The target was a protein adenylyltransferase, or possibly a single domain of one. The site covered by the binder consisted mainly of a helix, the loop leading into it, and a short strand with its neighbouring residues.

Target sequence: MRTDTDIYDIIIRKRHEILSLAERRGAKNVRIFGSVARKEAGPDSDIDLLIDLDPDRSLLDLGGLAMDLSQLLDHPVDVVTEAGLRERIRARILSEARAL

The starting design, a helical minibinder of 93 residues: HPPTREELRRRLKLKREAFQEVEREHEEIVSEARELAAKLPQETKLILATEFWRVLIGELLEAAAQGKTKEELVQVVLAVIQKFIDIIKGILA

On the target's helix, Leu59, Leu60 and Met67 offered a hydrophobic surface, while Gly63 and Gly64 left the backbone exposed. The binder's first helix ran across this surface and past target Asp74. Its third helix reached from target Pro55 to Thr81 and Ala83.

The structures and binding effects described here all came from a prediction model, so they are presumably sensible estimates, but none was measured. Each variant carried one mutation relative to the parent sequence, meaning the best design up to that point.

## Variant 1: p.Lys45Leu

The predicted effect of p.Lys45Leu on binding was unfavorable. Lys45, on the binder's third helix, had donated a hydrogen bond to the backbone of target Pro55. A leucine side chain cannot do that, and its position in the model was uncertain. Losing the polar link to the loop was the likely cost, and lysine stayed.

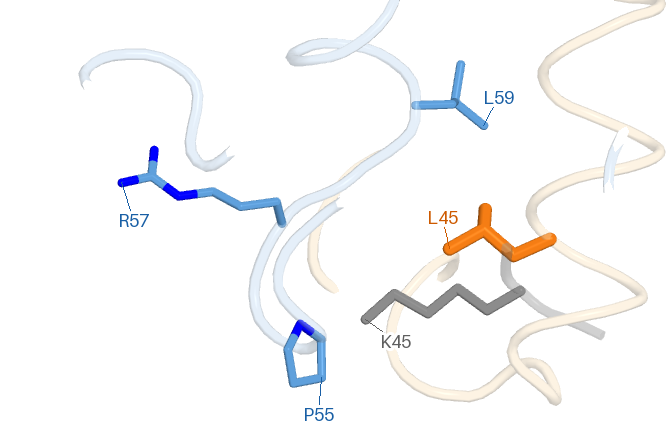
The site of p.Lys45Leu, with the old side chain in gray, the new one in orange, and target Pro55, Arg57 and Leu59 in blue. The close-ups each come from a single predicted structure, whose polar contacts are dashed; the text counts only contacts that most of the models share.

## Variant 2: p.Leu8Thr

The mutation p.Leu8Thr strengthened predicted binding. On the binder's first helix, Leu8 had rested against target Pro76, whereas the smaller, more polar threonine found no lasting partner. Farther away, binder Trp53 gained a hydrogen bond to target Asp78, though the local contacts offered no clear explanation for the improvement. Thr8 became part of the parent sequence.

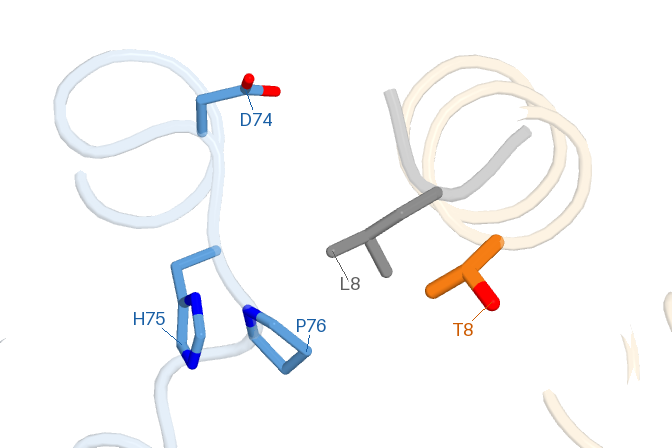
Binder mutation p.Leu8Thr beside target Asp74, His75 and Pro76.

## Variant 3: p.Leu48Phe

With p.Leu48Phe, the complex was expected to form less readily. Both side chains at this third-helix position only grazed target Leu59. New contacts elsewhere, including binder Phe84 against that same leucine, did not explain the decline. The ring may have been awkward to accommodate, and Leu48 was kept.

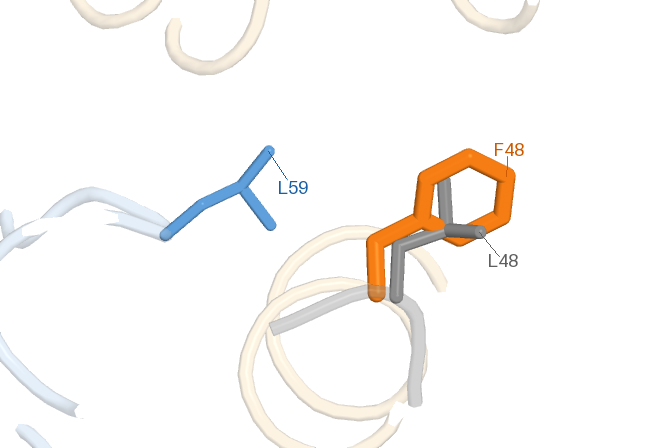
Binder mutation p.Leu48Phe with target Leu59.

## Variant 4: p.Thr50Ser

For p.Thr50Ser, the model showed essentially no difference in complex formation. Thr50, on the binder's third helix, had hydrogen-bonded to target Thr81 and touched Val80 and Gly84. Serine, lacking the methyl group, lost the packing but preserved the bond, suggesting that the hydroxyl mattered more. The parent sequence retained threonine.

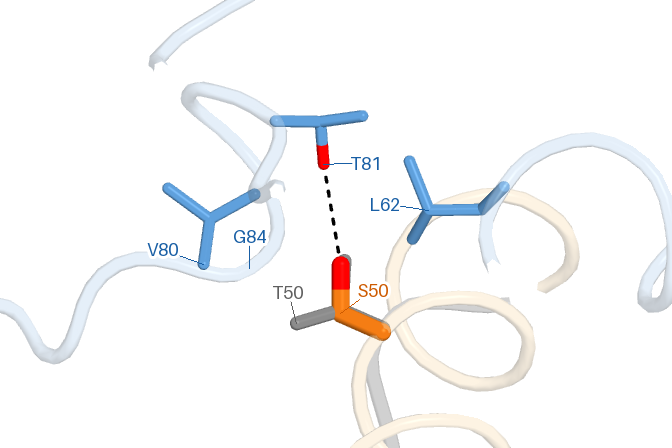
Binder mutation p.Thr50Ser among target Leu62, Val80, Thr81 and Gly84.

## Variant 5: p.Phe19Tyr

When the binder was modified by p.Phe19Tyr, its predicted affinity rose. The phenylalanine on its first helix had lain across target Leu60, Gly63, Gly64 and Met67. Tyrosine kept that footprint and added hydrogen bonds to the backbone of Leu60 and Gly64.

Glycines let a ring approach the main chain closely, which probably made the added hydroxyl useful. Although binder Leu46 lost touch with target Ala83, Tyr19 was carried forward.

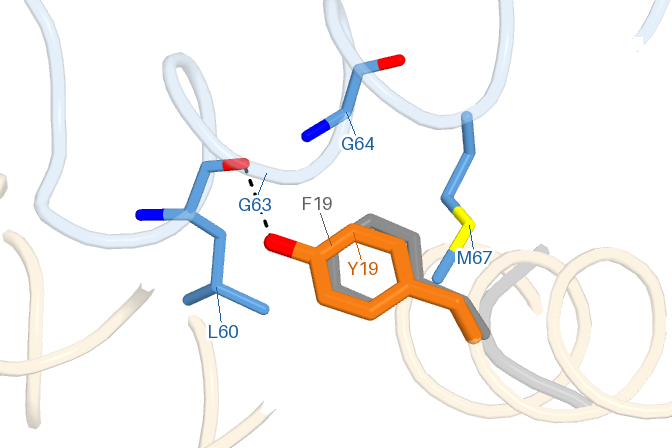
Binder mutation p.Phe19Tyr facing target Leu60, Gly63, Gly64 and Met67.

## Variant 6: p.Ile81Val

The computed effect of p.Ile81Val on binding was roughly neutral. From the binder's fourth helix, both isoleucine and the shorter valine reached target Leu60, so the extra carbon appeared dispensable. Ile81 remained in place.

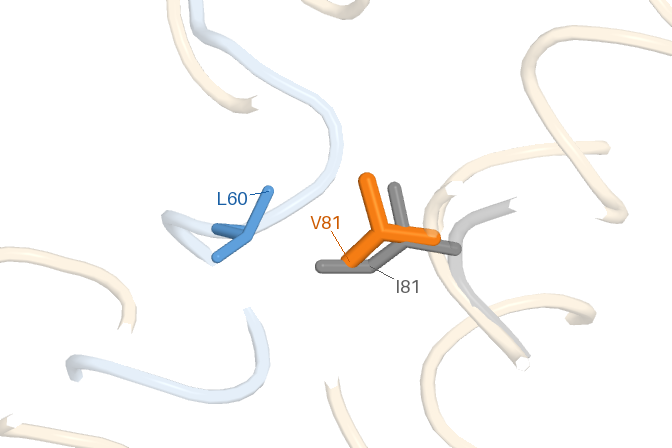
Binder mutation p.Ile81Val next to target Leu60.

## Variant 7: p.Ala33Leu

Introducing p.Ala33Leu tightened modelled binding. Ala33, on the binder's second helix, had made no consistent contact with the target, but leucine reached Leu59 and plausibly buried more of that hydrophobic side chain.

Contacts along the first helix shifted too: binder Arg5 gained a salt bridge to target Asp74, while binder Tyr19 lost its hydrogen bond to target Gly64. Leu33 joined the parent sequence.

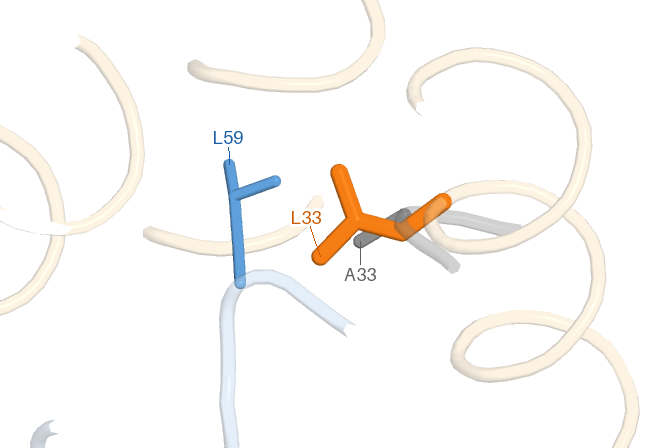
Binder mutation p.Ala33Leu alongside target Leu59.

## Variant 8: p.Arg54Ile

A binder carrying p.Arg54Ile was predicted to form its complex less readily. Neither residue at this third-helix position engaged the target steadily, so the cause was probably indirect. Isoleucine removed a charge and is less favorable in helices than arginine. Among several distant shifts, the salt bridge from binder Arg5 to target Asp74 disappeared. Arg54 was retained.

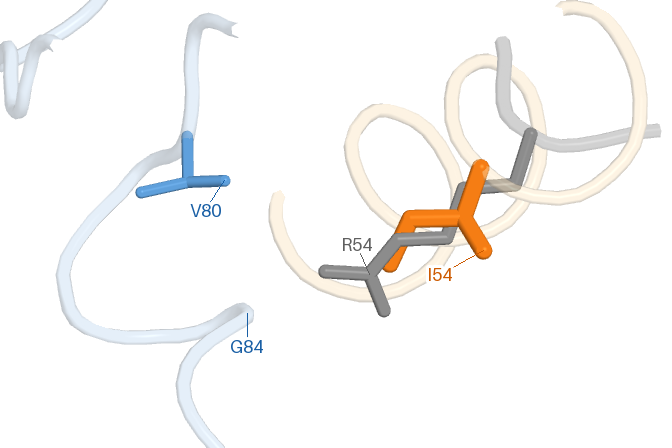
Binder mutation p.Arg54Ile shown with target Val80 and Gly84.

## Variant 9: p.Tyr19Val

The predicted consequence of p.Tyr19Val was a large loss in binding. Valine still touched target Leu60 and Met67, but gave up tyrosine's coverage of Gly63 and Gly64 and its hydrogen bond to the Leu60 backbone. A short, branched side chain apparently could not stand in for a broad ring with a polar tip. Tyrosine stayed.

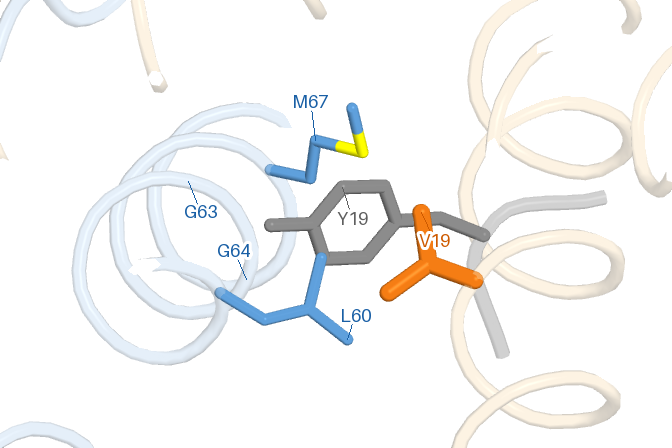
Binder mutation p.Tyr19Val opposite target Leu60, Gly63, Gly64 and Met67.

## Variant 10: p.Tyr19Met

With p.Tyr19Met, computed affinity fell sharply. Of tyrosine's partners, methionine kept only target Leu60, and without the hydrogen bond. Gains elsewhere, such as binder Lys15 meeting target Met67, did not compensate. Together with the valine result, this suggested that hydrophobicity alone was insufficient here, even with greater reach. The mutation was dropped.

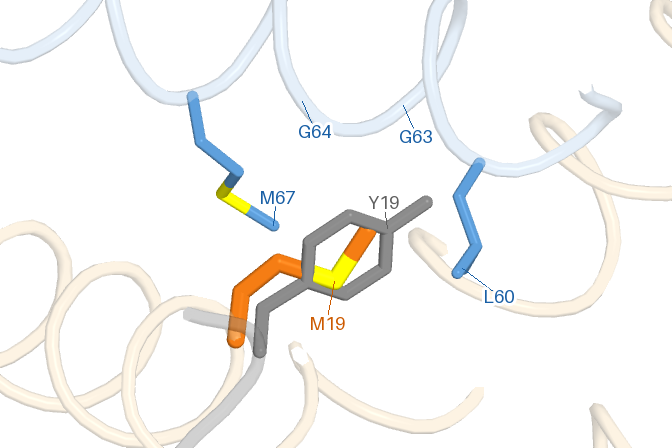
Binder mutation p.Tyr19Met with target Leu60, Gly63, Gly64 and Met67.

## Variant 11: p.Leu12Thr

The modelled effect of p.Leu12Thr on binding was about nil. Leu12, on the binder's first helix, had leaned on target Ser70 and Gln71, which threonine only brushed. Meanwhile, binder Leu46 and Thr50 gained contacts around target Thr81. Either these offset the loss or leucine's packing had contributed little. The parent sequence did not change.

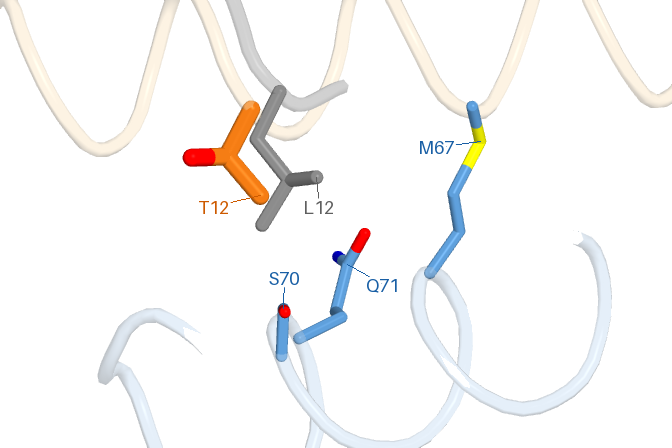
Binder mutation p.Leu12Thr near target Met67, Ser70 and Gln71.

## Variant 12: p.Ile47Glu

The mutation p.Ile47Glu weakened predicted binding. Both the old and new residues on the binder's third helix sat against target Ala83, but alanine's methyl group offers nothing to stabilize a carboxylate. Placing a charge at a nonpolar contact may have been the problem, although first-helix contacts also rearranged. Ile47 was kept.

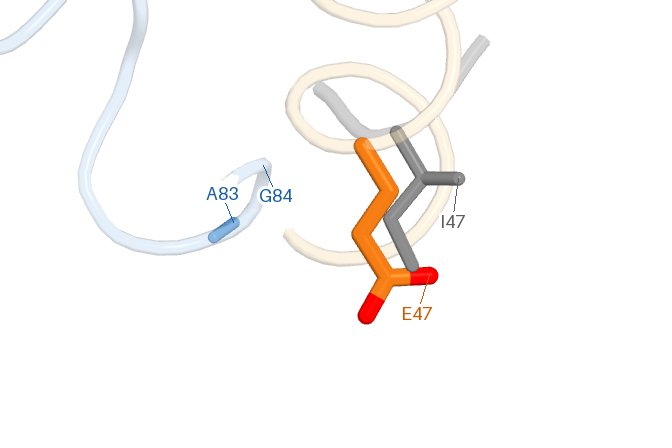
Binder mutation p.Ile47Glu beside target Ala83 and Gly84.

## Variant 13: p.Arg34Leu

After p.Arg34Leu, the complex was expected to form much less readily. Leucine preserved arginine's contact from the binder's second helix to target Ser58, so that contact did not explain the size of the drop. Binder Lys45 did lose its hydrogen bond to the backbone of target Arg57, hinting that this polar loop was better served by arginine nearby. Arg34 remained.

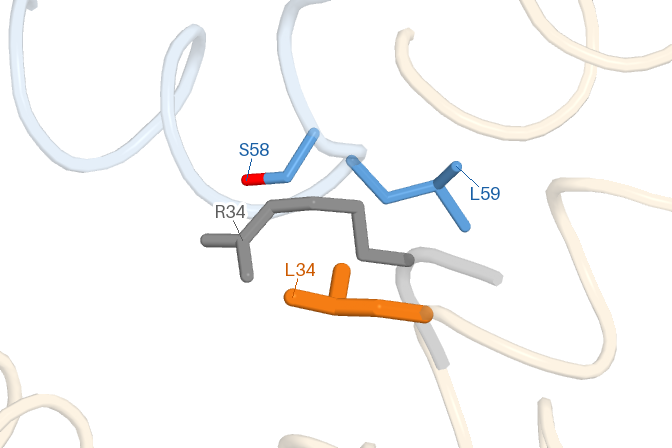
Binder mutation p.Arg34Leu next to target Ser58 and Leu59.

## Variant 14: p.Leu48Trp

For p.Leu48Trp, the prediction was a large loss in binding. Like leucine, tryptophan scarcely reached target Leu59, while binder Arg16 lost its salt bridge to target Asp68. Both aromatic replacements at position 48 had now fared poorly, perhaps because their bulk disturbed the arrangement of the binder's helices. Leucine again stayed.

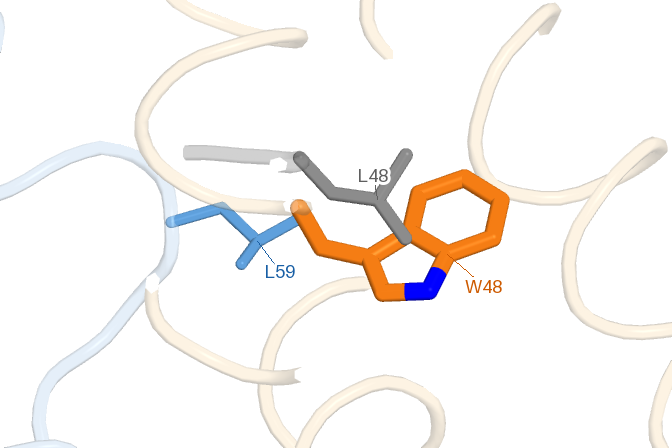
Binder mutation p.Leu48Trp shown with target Leu59.

## Variant 15: p.Leu12Pro

When the binder took on p.Leu12Pro, its modelled affinity fell. Proline lost leucine's contacts with target Ser70 and Gln71, and binder Arg5 and Arg9 lost their salt bridges to target Asp74. Since threonine had been tolerated with little packing, the likelier cause was proline's tendency to disrupt a helical backbone. The variant was set aside.

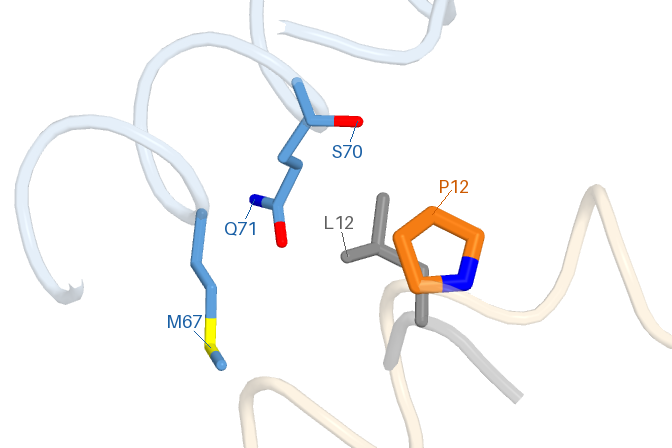
Binder mutation p.Leu12Pro alongside target Met67, Ser70 and Gln71.

## Variant 16: p.Phe52Val

The computed effect of p.Phe52Val on binding was unfavorable. Phe52, on the binder's third helix, had spanned target Leu59 and Leu60, whereas valine reached only Leu59. Binder Leu33 and Ala37 picked up contacts on this patch, but apparently could not replace the ring's coverage. Phe52 was retained.

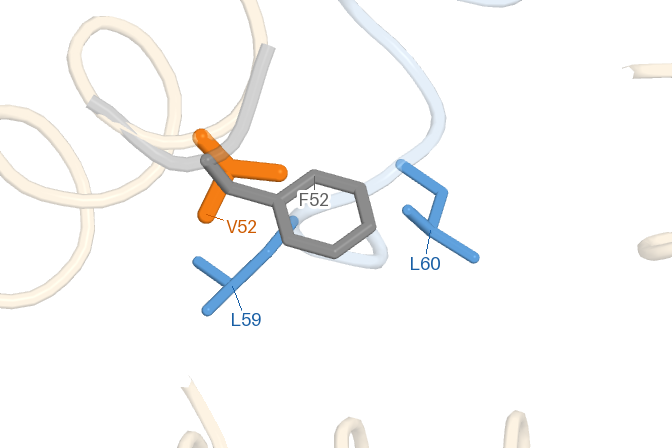
Binder mutation p.Phe52Val facing target Leu59 and Leu60.

## Variant 17: p.Lys45Asn

Introducing p.Lys45Asn weakened binding in the model. Asparagine kept lysine's hydrogen bonds to the backbone of target Pro55 and Arg57, so those bonds alone could not explain the preference. Lysine's length or positive charge, which leucine also lacked, may have mattered. It stayed in the parent sequence.

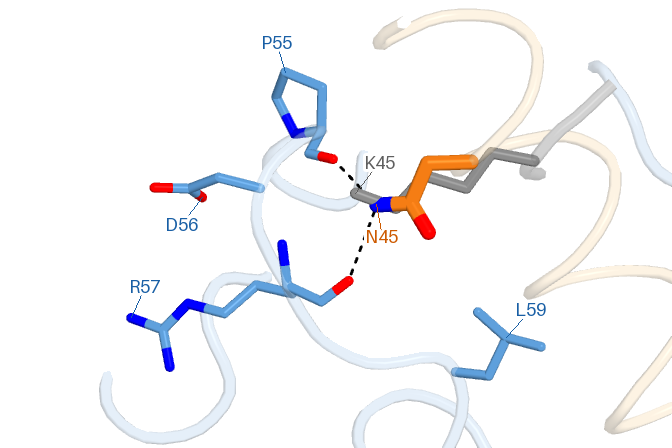
Binder mutation p.Lys45Asn with target Pro55, Asp56, Arg57 and Leu59.

## Variant 18: p.Trp53Ala

With p.Trp53Ala, the complex was predicted to form more readily. Trp53, on the binder's third helix, had covered target Gly63, Ala66 and Met67, while alanine touched Leu62 instead. Among other shifts, binder Tyr19 regained its hydrogen bond to target Gly64, and binder Glu23 no longer sat close to the similarly charged target Asp61.

Removing the large ring may have let the surfaces settle together more comfortably. Ala53 was carried forward.

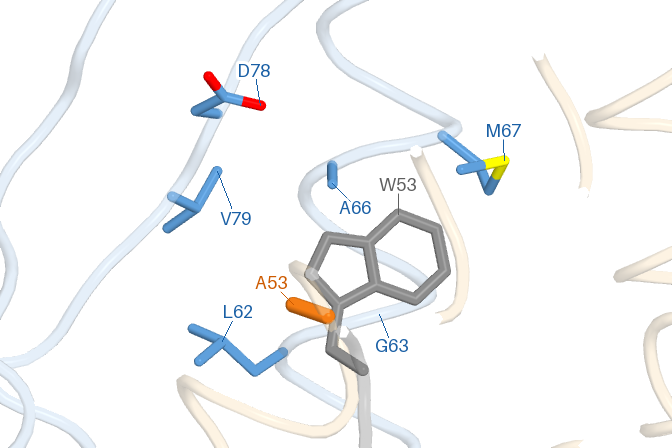
Binder mutation p.Trp53Ala among target Leu62, Gly63, Ala66, Met67, Asp78 and Val79.

## What the predictions favored

The best design combined p.Leu8Thr, p.Phe19Tyr, p.Ala33Leu and p.Trp53Ala. Its predicted binding was far better than that of the starting design, and its interface was modelled with confidence.

Final sequence: HPPTREETRRRLKLKREAYQEVEREHEEIVSELRELAAKLPQETKLILATEFARVLIGELLEAAAQGKTKEELVQVVLAVIQKFIDIIKGILA

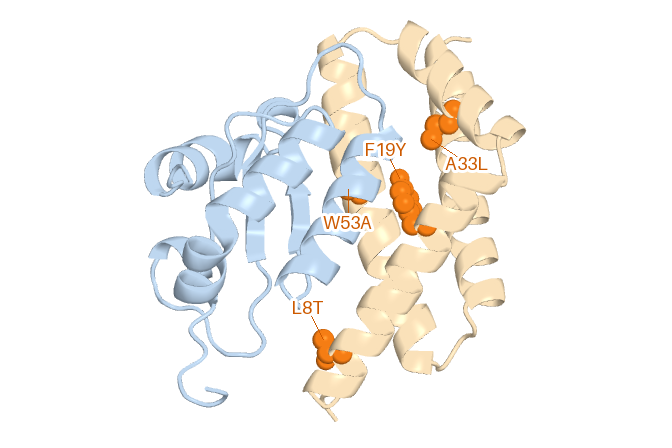
The whole final complex, with the target in pale blue, the binder in pale orange, and side chains that differ from the start as orange spheres.

At the center of the site, the predictions favored tyrosine at binder position 19, with its ring over target Gly63 and Gly64 and its hydroxyl available to the backbone. Around target Leu59 and Leu60, they favored substantial hydrophobic side chains, supplied by binder Leu33 and Phe52, while either isoleucine or valine served at position 81. At binder position 53, small alanine was preferred to bulky tryptophan.

Toward the edges, the model favored long, positively charged residues at binder positions 34 and 45, beside the target loop from Pro55 to Ser58. It preferred a nonpolar residue at binder position 47, accepted either threonine or serine at 50, and chose threonine over leucine at 8 for unclear reasons. Binder Arg9 and Arg16 formed salt bridges with target Asp74 and Asp68 in the final complex, though no variant tested them directly.

The changes to avoid, according to these predictions, were aromatic bulk at binder position 48, proline at 12, a negative charge at 47, loss of the rings at 19 and 52, and hydrophobic replacements for the basic residues at 34, 45 and 54.